Minibinder designs against a transposase IS200-like domain-containing protein

The starting design was a helical minibinder of 78 residues, modelled with its first and third helices against the target, a transposase IS200-like domain-containing protein.

Target sequence: MYNQKQHHRRSIRLGEYDYSIPNWYYVTICTKNFKCWFGEIKNSKVIHNELGKTTVRYFNGIPEHFKNTELDYFVVMPNHVHGIIIIGDDVGTLDRVSLQEGEFGKMVKNSLSIIINQYKGSVTRFARQNGYPGFTWQSRFYEHIIRNDNDLFRIRTYIENNPLKWEIDEYYNTE

Starting design: DEDEEEDEAQGLLVELIHNFDLSDSKDKEEAAAKKFARFEAALARAGRARGRPPGEESRPQRRALRRGRAVLERLIRQ

Here is the predicted structure of the unmutated complex.
Amino acid sequence: MYNQKQHHRRSIRLGEYDYSIPNWYYVTICTKNFKCWFGEIKNSKVIHNELGKTTVRYFNGIPEHFKNTELDYFVVMPNHVHGIIIIGDDVGTLDRVSLQEGEFGKMVKNSLSIIINQYKGSVTRFARQNGYPGFTWQSRFYEHIIRNDNDLFRIRTYIENNPLKWEIDEYYNTE
Amino acid sequence: DEDEEEDEAQGLLVELIHNFDLSDSKDKEEAAAKKFARFEAALARAGRARGRPPGEESRPQRRALRRGRAVLERLIRQ
């Protein structure tokens, strides 16, 4: 047994957000009107067009742009993206030990919105420049904090099986 | 404006589809019905913002209602 006091990072009491414990976010990002901009499903596999392949590549690029992030499972379906993003400490932010606790919490919470908005914007720019005029996302995205192993297992299973179960998926669309 | 009401309705449909926060089976039916009611109300507001009378949904709105009803039925059966 080892002493974890010096390694145990505790949440900020007033502000109620724990910057020392990674948060696992399940996100869903949908195209406007659920239009199938990214490709199609054939033989239970996603066949991505150029925009779909770029959407995959840019999701994989998130940790390169945001060093405090890691990726778990994700999938780019014809009209939506599901992913698990892990957001940990930002070492550069911790250099500001003189910041008020409220400001520190605000900076950490904004990271997910900033990450997702940057990602959506990058895909939209590519689409507009590469033969997909009119591509748009829904303006908001769904987020869910993963709090236990059962929740994580269900979400990973859903992501992994999404291409196989596309025709019975609630997001299914033929257009 | 019109786009904001449509975005809200589509977002509420996505929330209905994602039932990960309906963990208590005792209140599952009521919670699902509340989510559907909010979705339906948002869709009606989007229609009014575009000048549509009640009951005269566009083809995309009718499709969205069918999807929301199908999701509600699935949640209730679970």

Binder helix 1 ran from the target loops carrying N33, F34, Q138 and S139 across a strand surface formed by Y26, T28, Y142 and H144. Helix 3 met the target helix bearing E170. All structures and binding effects described here were predicted by computation, and none was measured in an experiment. Each design was made from the best one up to that point, called the parent sequence, and every substitution was in the binder.

1. I17A shortened a helix 1 side chain that lay against target E170 and Y171. With this substitution, the predicted complex stayed about as stable as before, and the parent sequence was kept. Alanine still reached both target residues, which suggested that the extra bulk of isoleucine contributed little.

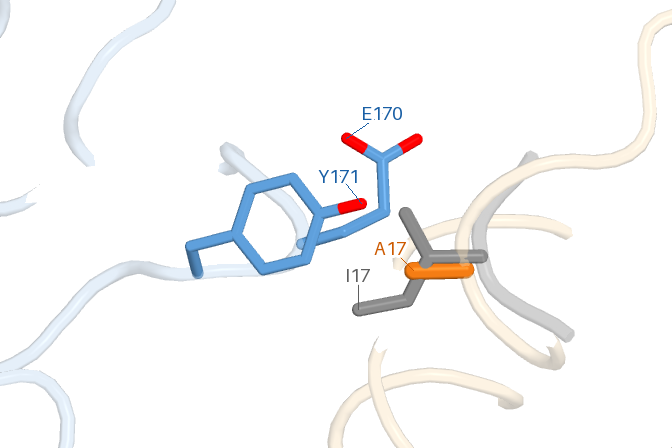
I17A beside target E170 and Y171, with the old side chain in gray, the new one in orange and target residues in blue. Throughout, dashed lines are the polar contacts of just the one model drawn; the discussion ignores those that don't recur across predictions.

2. Q10T and H18M were made together in helix 1. Q10 had hydrogen-bonded to target N33 and Q138, while H18 had sat among target Y26, T28, Y142 and Y171, hydrogen-bonding to T28 and Y171. The prediction was that the pair would probably compromise binding, and it was dropped. The binder could not be placed reliably. Lost hydrogen bonds were a plausible cause, but the two effects could not be separated.

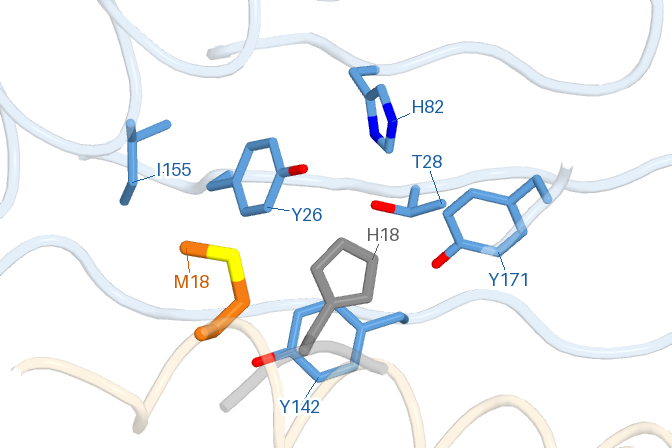
H18M with target Y26, T28, H82, Y142, I155 and Y171.

3. V71K replaced a helix 3 valine that rested on target E170. The mutant was expected to bind more avidly than the parent sequence, and took its place. Lysine kept the contact and added a salt bridge to E170, so charge pairing probably helped. The binder also shifted, bringing its D7 against target Q138 and its Q10 into a hydrogen bond with the backbone of target T31.

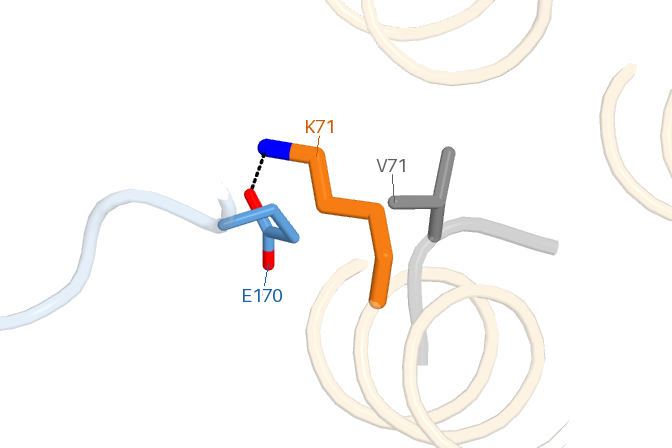
V71K beside target E170.

4. H18T changed the histidine that now hydrogen-bonded to target Y26, T28 and Y171 and leaned on Y142. Under this substitution, predicted binding was far worse, and H18 stayed. No dependable bound arrangement emerged. The short, branched threonine may have been unable to reach the hydroxyl groups that histidine had engaged.

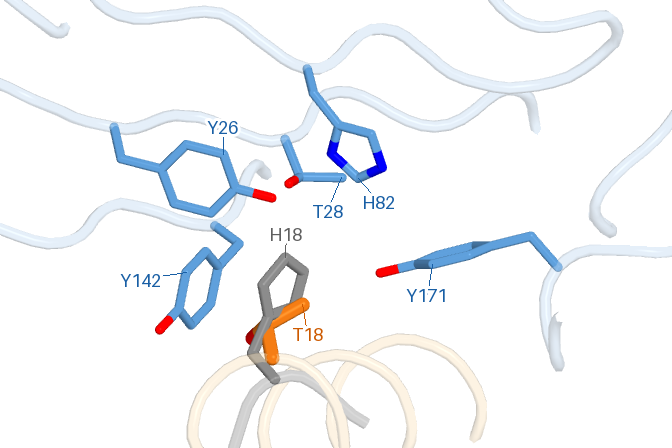
H18T laid onto the parent's pose, with target Y26, T28, H82, Y142 and Y171.

5. L22K altered a helix 1 leucine that nestled against target Y26, I155 and Y158, its backbone hydrogen-bonded to R154. The model indicated severely impaired binding, and leucine was retained. The binder's position became uncertain, probably because a charged side chain suited this largely hydrophobic patch poorly, particularly beside the positive R154.

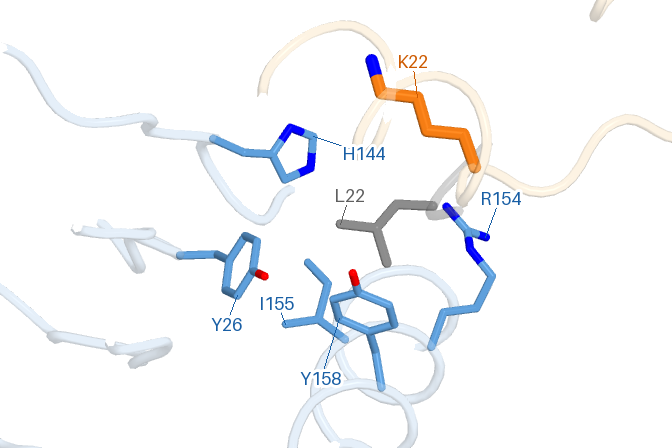
L22K laid onto the parent's pose, with target Y26, H144, R154, I155 and Y158.

6. N19D put a negative charge at a helix 1 position that had no consistent contact with the target. Predicted affinity showed an improvement over the parent sequence, and N19D was carried forward with V71K. Aspartate made no consistent contact in this design either, and binder Q10 lost its hydrogen bond to target Q138. The contacts did not explain the gain.

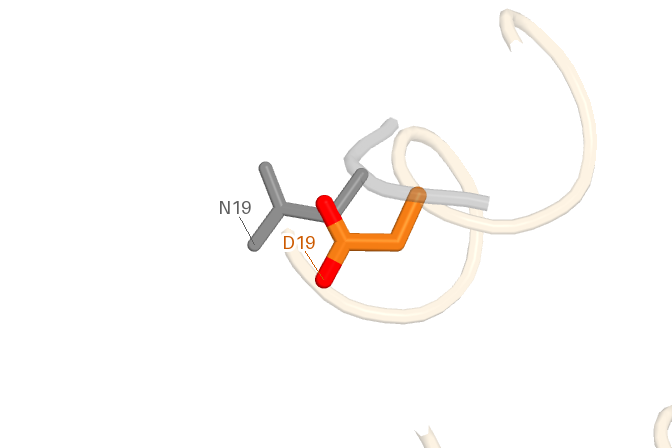
N19D, with no target residue near enough to be drawn.

7. H18S removed the ring that hydrogen-bonded to target Y26 and T28 and lay against Y142. Owing to this substitution, the modelled complex weakened greatly, and the design was set aside. No trustworthy pose was found. Serine was probably too small to replace contacts on which this parent sequence depended.

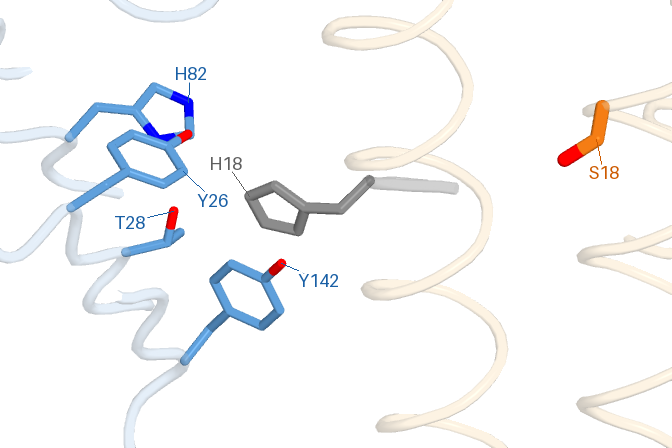
H18S laid onto the parent's pose, with target Y26, T28, H82 and Y142.

8. L13F enlarged a helix 1 residue that touched target F34. The model suggested that binding would be badly compromised, so L13 remained. Phenylalanine reached both F34 and E170, but the binder moved. Binder V14 left F34, and H18 lost its hydrogen bond to Y26 and its packing against T28. The larger ring seemed to displace helix 1, at a cost that new contacts from binder P60, R63 and R67 did not repay.

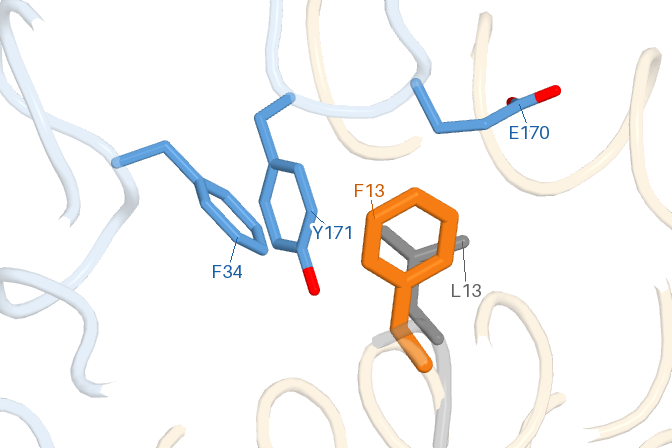
L13F with target F34, E170 and Y171.

9. Q10I replaced the glutamine that hydrogen-bonded to the backbone of target T31 and N33 and lay against F34 and Q138. The mutant was predicted to bind far less avidly than the parent sequence and was discarded. It had no well-defined placement. An isoleucine side chain cannot hydrogen-bond to an exposed loop backbone, which likely accounted for the loss.

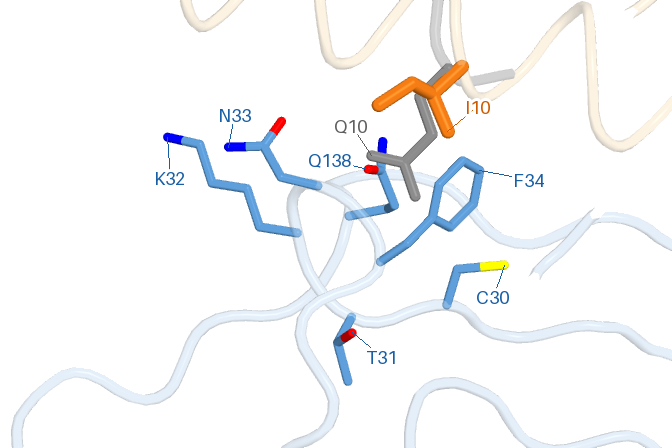
Q10I with target C30, T31, K32, N33, F34 and Q138.

10. H18W put a larger aromatic ring where histidine met target Y26, T28 and Y142. Under H18W, computed binding was much worse, and the parent sequence stood. The model could not settle on a pose. Tryptophan may have been too bulky for the site and unable to reproduce histidine's hydrogen-bond geometry.

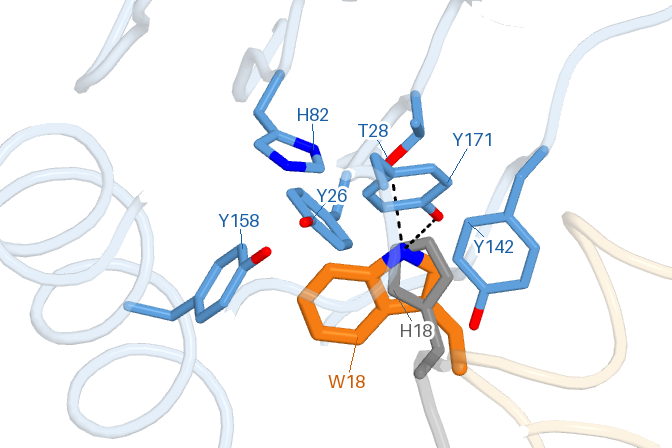
H18W with target Y26, T28, H82, Y142, Y158 and Y171.

11. H18D exchanged the same histidine, the partner of target Y26 and T28, for an acid. The model returned strongly impaired binding, and the substitution was not kept. The bound arrangement was again uncertain. Short reach and the cost of partly burying a charge among tyrosines were both possible reasons.

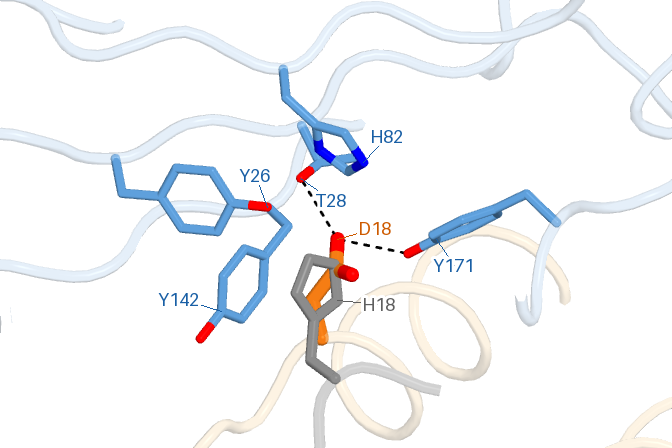
H18D with target Y26, T28, H82, Y142 and Y171.

12. K71I replaced the helix 3 lysine, which by this stage had no persistent target contact. Predicted affinity declined from that of the parent sequence, and K71 stayed. Isoleucine made no persistent contact either, but the binder shifted. Its H18 traded hydrogen bonds with target Y26 and T28 for bonding to Y142, and its V14 moved from F34 to T28. Lysine may have offered longer-range attraction to the acidic target helix, although direct contacts did not establish this.

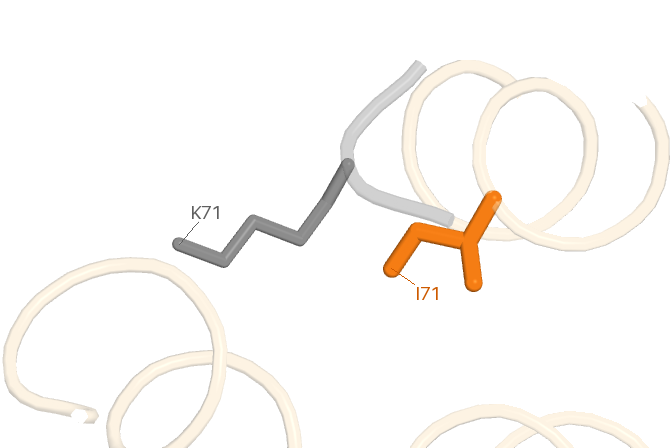
K71I with the old binder laid onto the new pose and no target residue near enough to be drawn.

13. H18N and D21M were combined in helix 1. H18 had engaged target Y26, T28 and Y142, and D21 had touched and hydrogen-bonded to target Y158. Owing to the pair, the predicted complex strengthened, and this design became the parent sequence. Asparagine preserved the hydrogen bonds to Y26 and T28, while methionine lay against Y158. The pose shifted, with binder V14 gaining contact with T28. An amide can mimic histidine's hydrogen bonding and methionine suits an aromatic face, but this design alone could not apportion the credit.

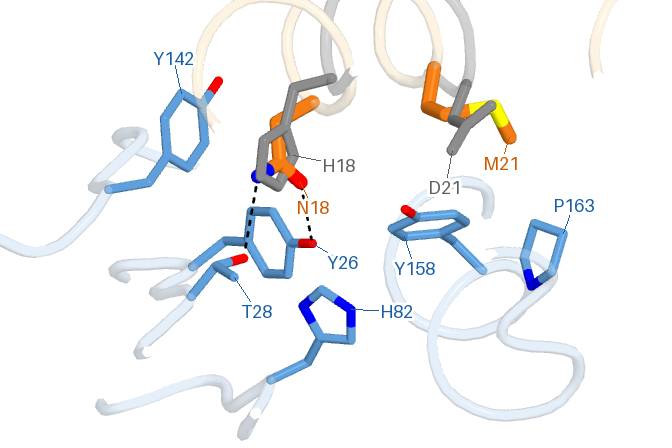
H18N and D21M with target Y26, T28, H82, Y142, Y158 and P163.

14. M21E put an acid in place of the methionine resting on target Y158. The calculation indicated that binding would probably suffer, and M21 was kept. Glutamate still touched Y158, but the binder moved and lost the hydrogen bonds from its D19 to target Y142 and from its L22 backbone to target R154. The site appeared to prefer a nonpolar side chain to a charged one of similar length.

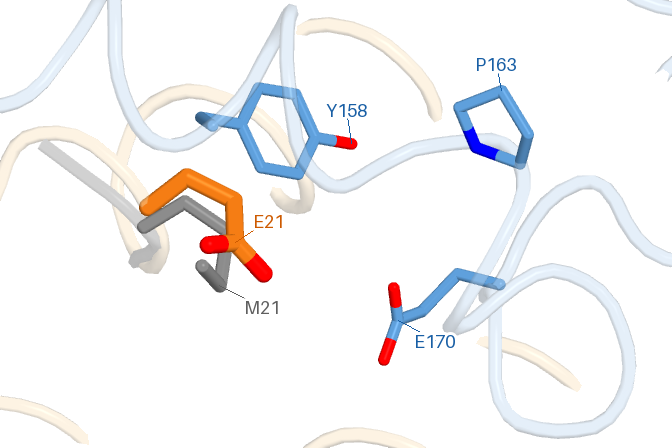
M21E with target Y158, P163 and E170.

15. M21E was next paired with K71S. M21 had lain on target Y158, while K71 had only grazed target L164, E167 and Y171. The double mutant was expected to bind less avidly than the parent sequence and was not adopted. Serine hydrogen-bonded to target E170, but E21 sat close to the negative charges of target D169 and E170. Repulsion plausibly contributed, consistent with the result for M21E alone.

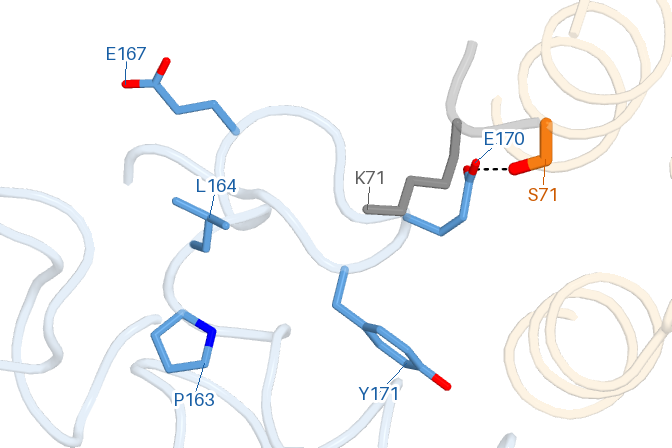
K71S with target P163, L164, E167, E170 and Y171.

16. N18S shortened the asparagine that hydrogen-bonded to target Y26 and T28 and touched Y142. Under this substitution, predicted binding was essentially unaffected, and the parent sequence was retained. Serine kept only the contact with Y142, which binder D19 also leaned on in the shifted pose. This design differed from design 7 only in having methionine instead of aspartate at position 21, so M21 appeared to make the hydrogen bonds at position 18 dispensable.

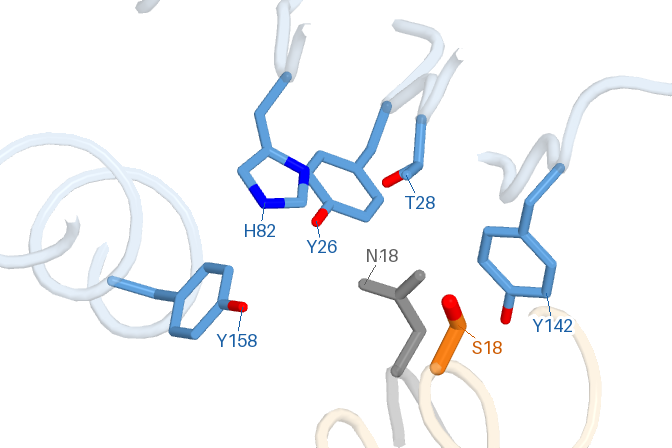
N18S with target Y26, T28, H82, Y142 and Y158.

The best design overall was design 13, which carried H18N, N19D, D21M and V71K. It was predicted to bind far better than the starting design, and its interface was modelled with confidence.

Final sequence: DEDEEEDEAQGLLVELINDFMLSDSKDKEEAAAKKFARFEAALARAGRARGRPPGEESRPQRRALRRGRAKLERLIRQ

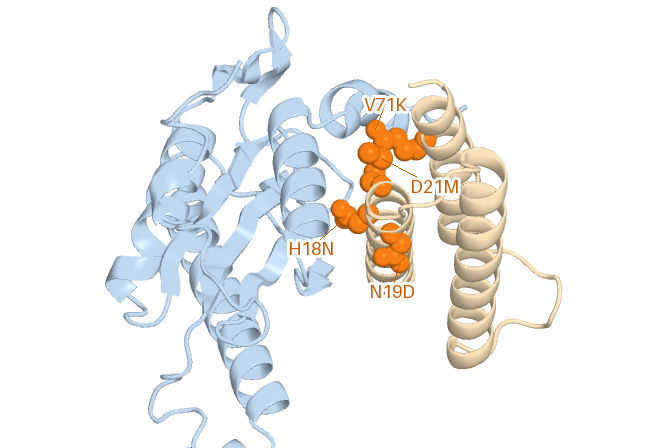
The whole final complex, with the target in pale blue, the binder in pale orange and side chains that differ from the start as orange spheres.

Overall, the predictions favored an interface carried by binder helix 1. At the target loops, they favored glutamine at position 10 for backbone hydrogen bonding and leucine at 13 against F34. Further along, they favored nonpolar side chains, with methionine at 21 on target Y158 and leucine at 22 among Y26, Y142, H144 and I155. Position 18 suited a compact, neutral hydrogen-bonding partner for Y26 and T28. Only histidine held up alongside D21, whereas asparagine and even serine served alongside M21. Aspartate at 19 and lysine at 71 were also preferred, for less certain reasons, and position 17 tolerated alanine. The final interface included salt bridges from binder D3 to target K32 and from binder R74 to target E170, along with contacts from binder D7, V14 and E15, but these positions were never varied. The predictions disfavored phenylalanine at 13, tryptophan or aspartate at 18, isoleucine at 10 or 71, an acid at 21 and lysine at 22.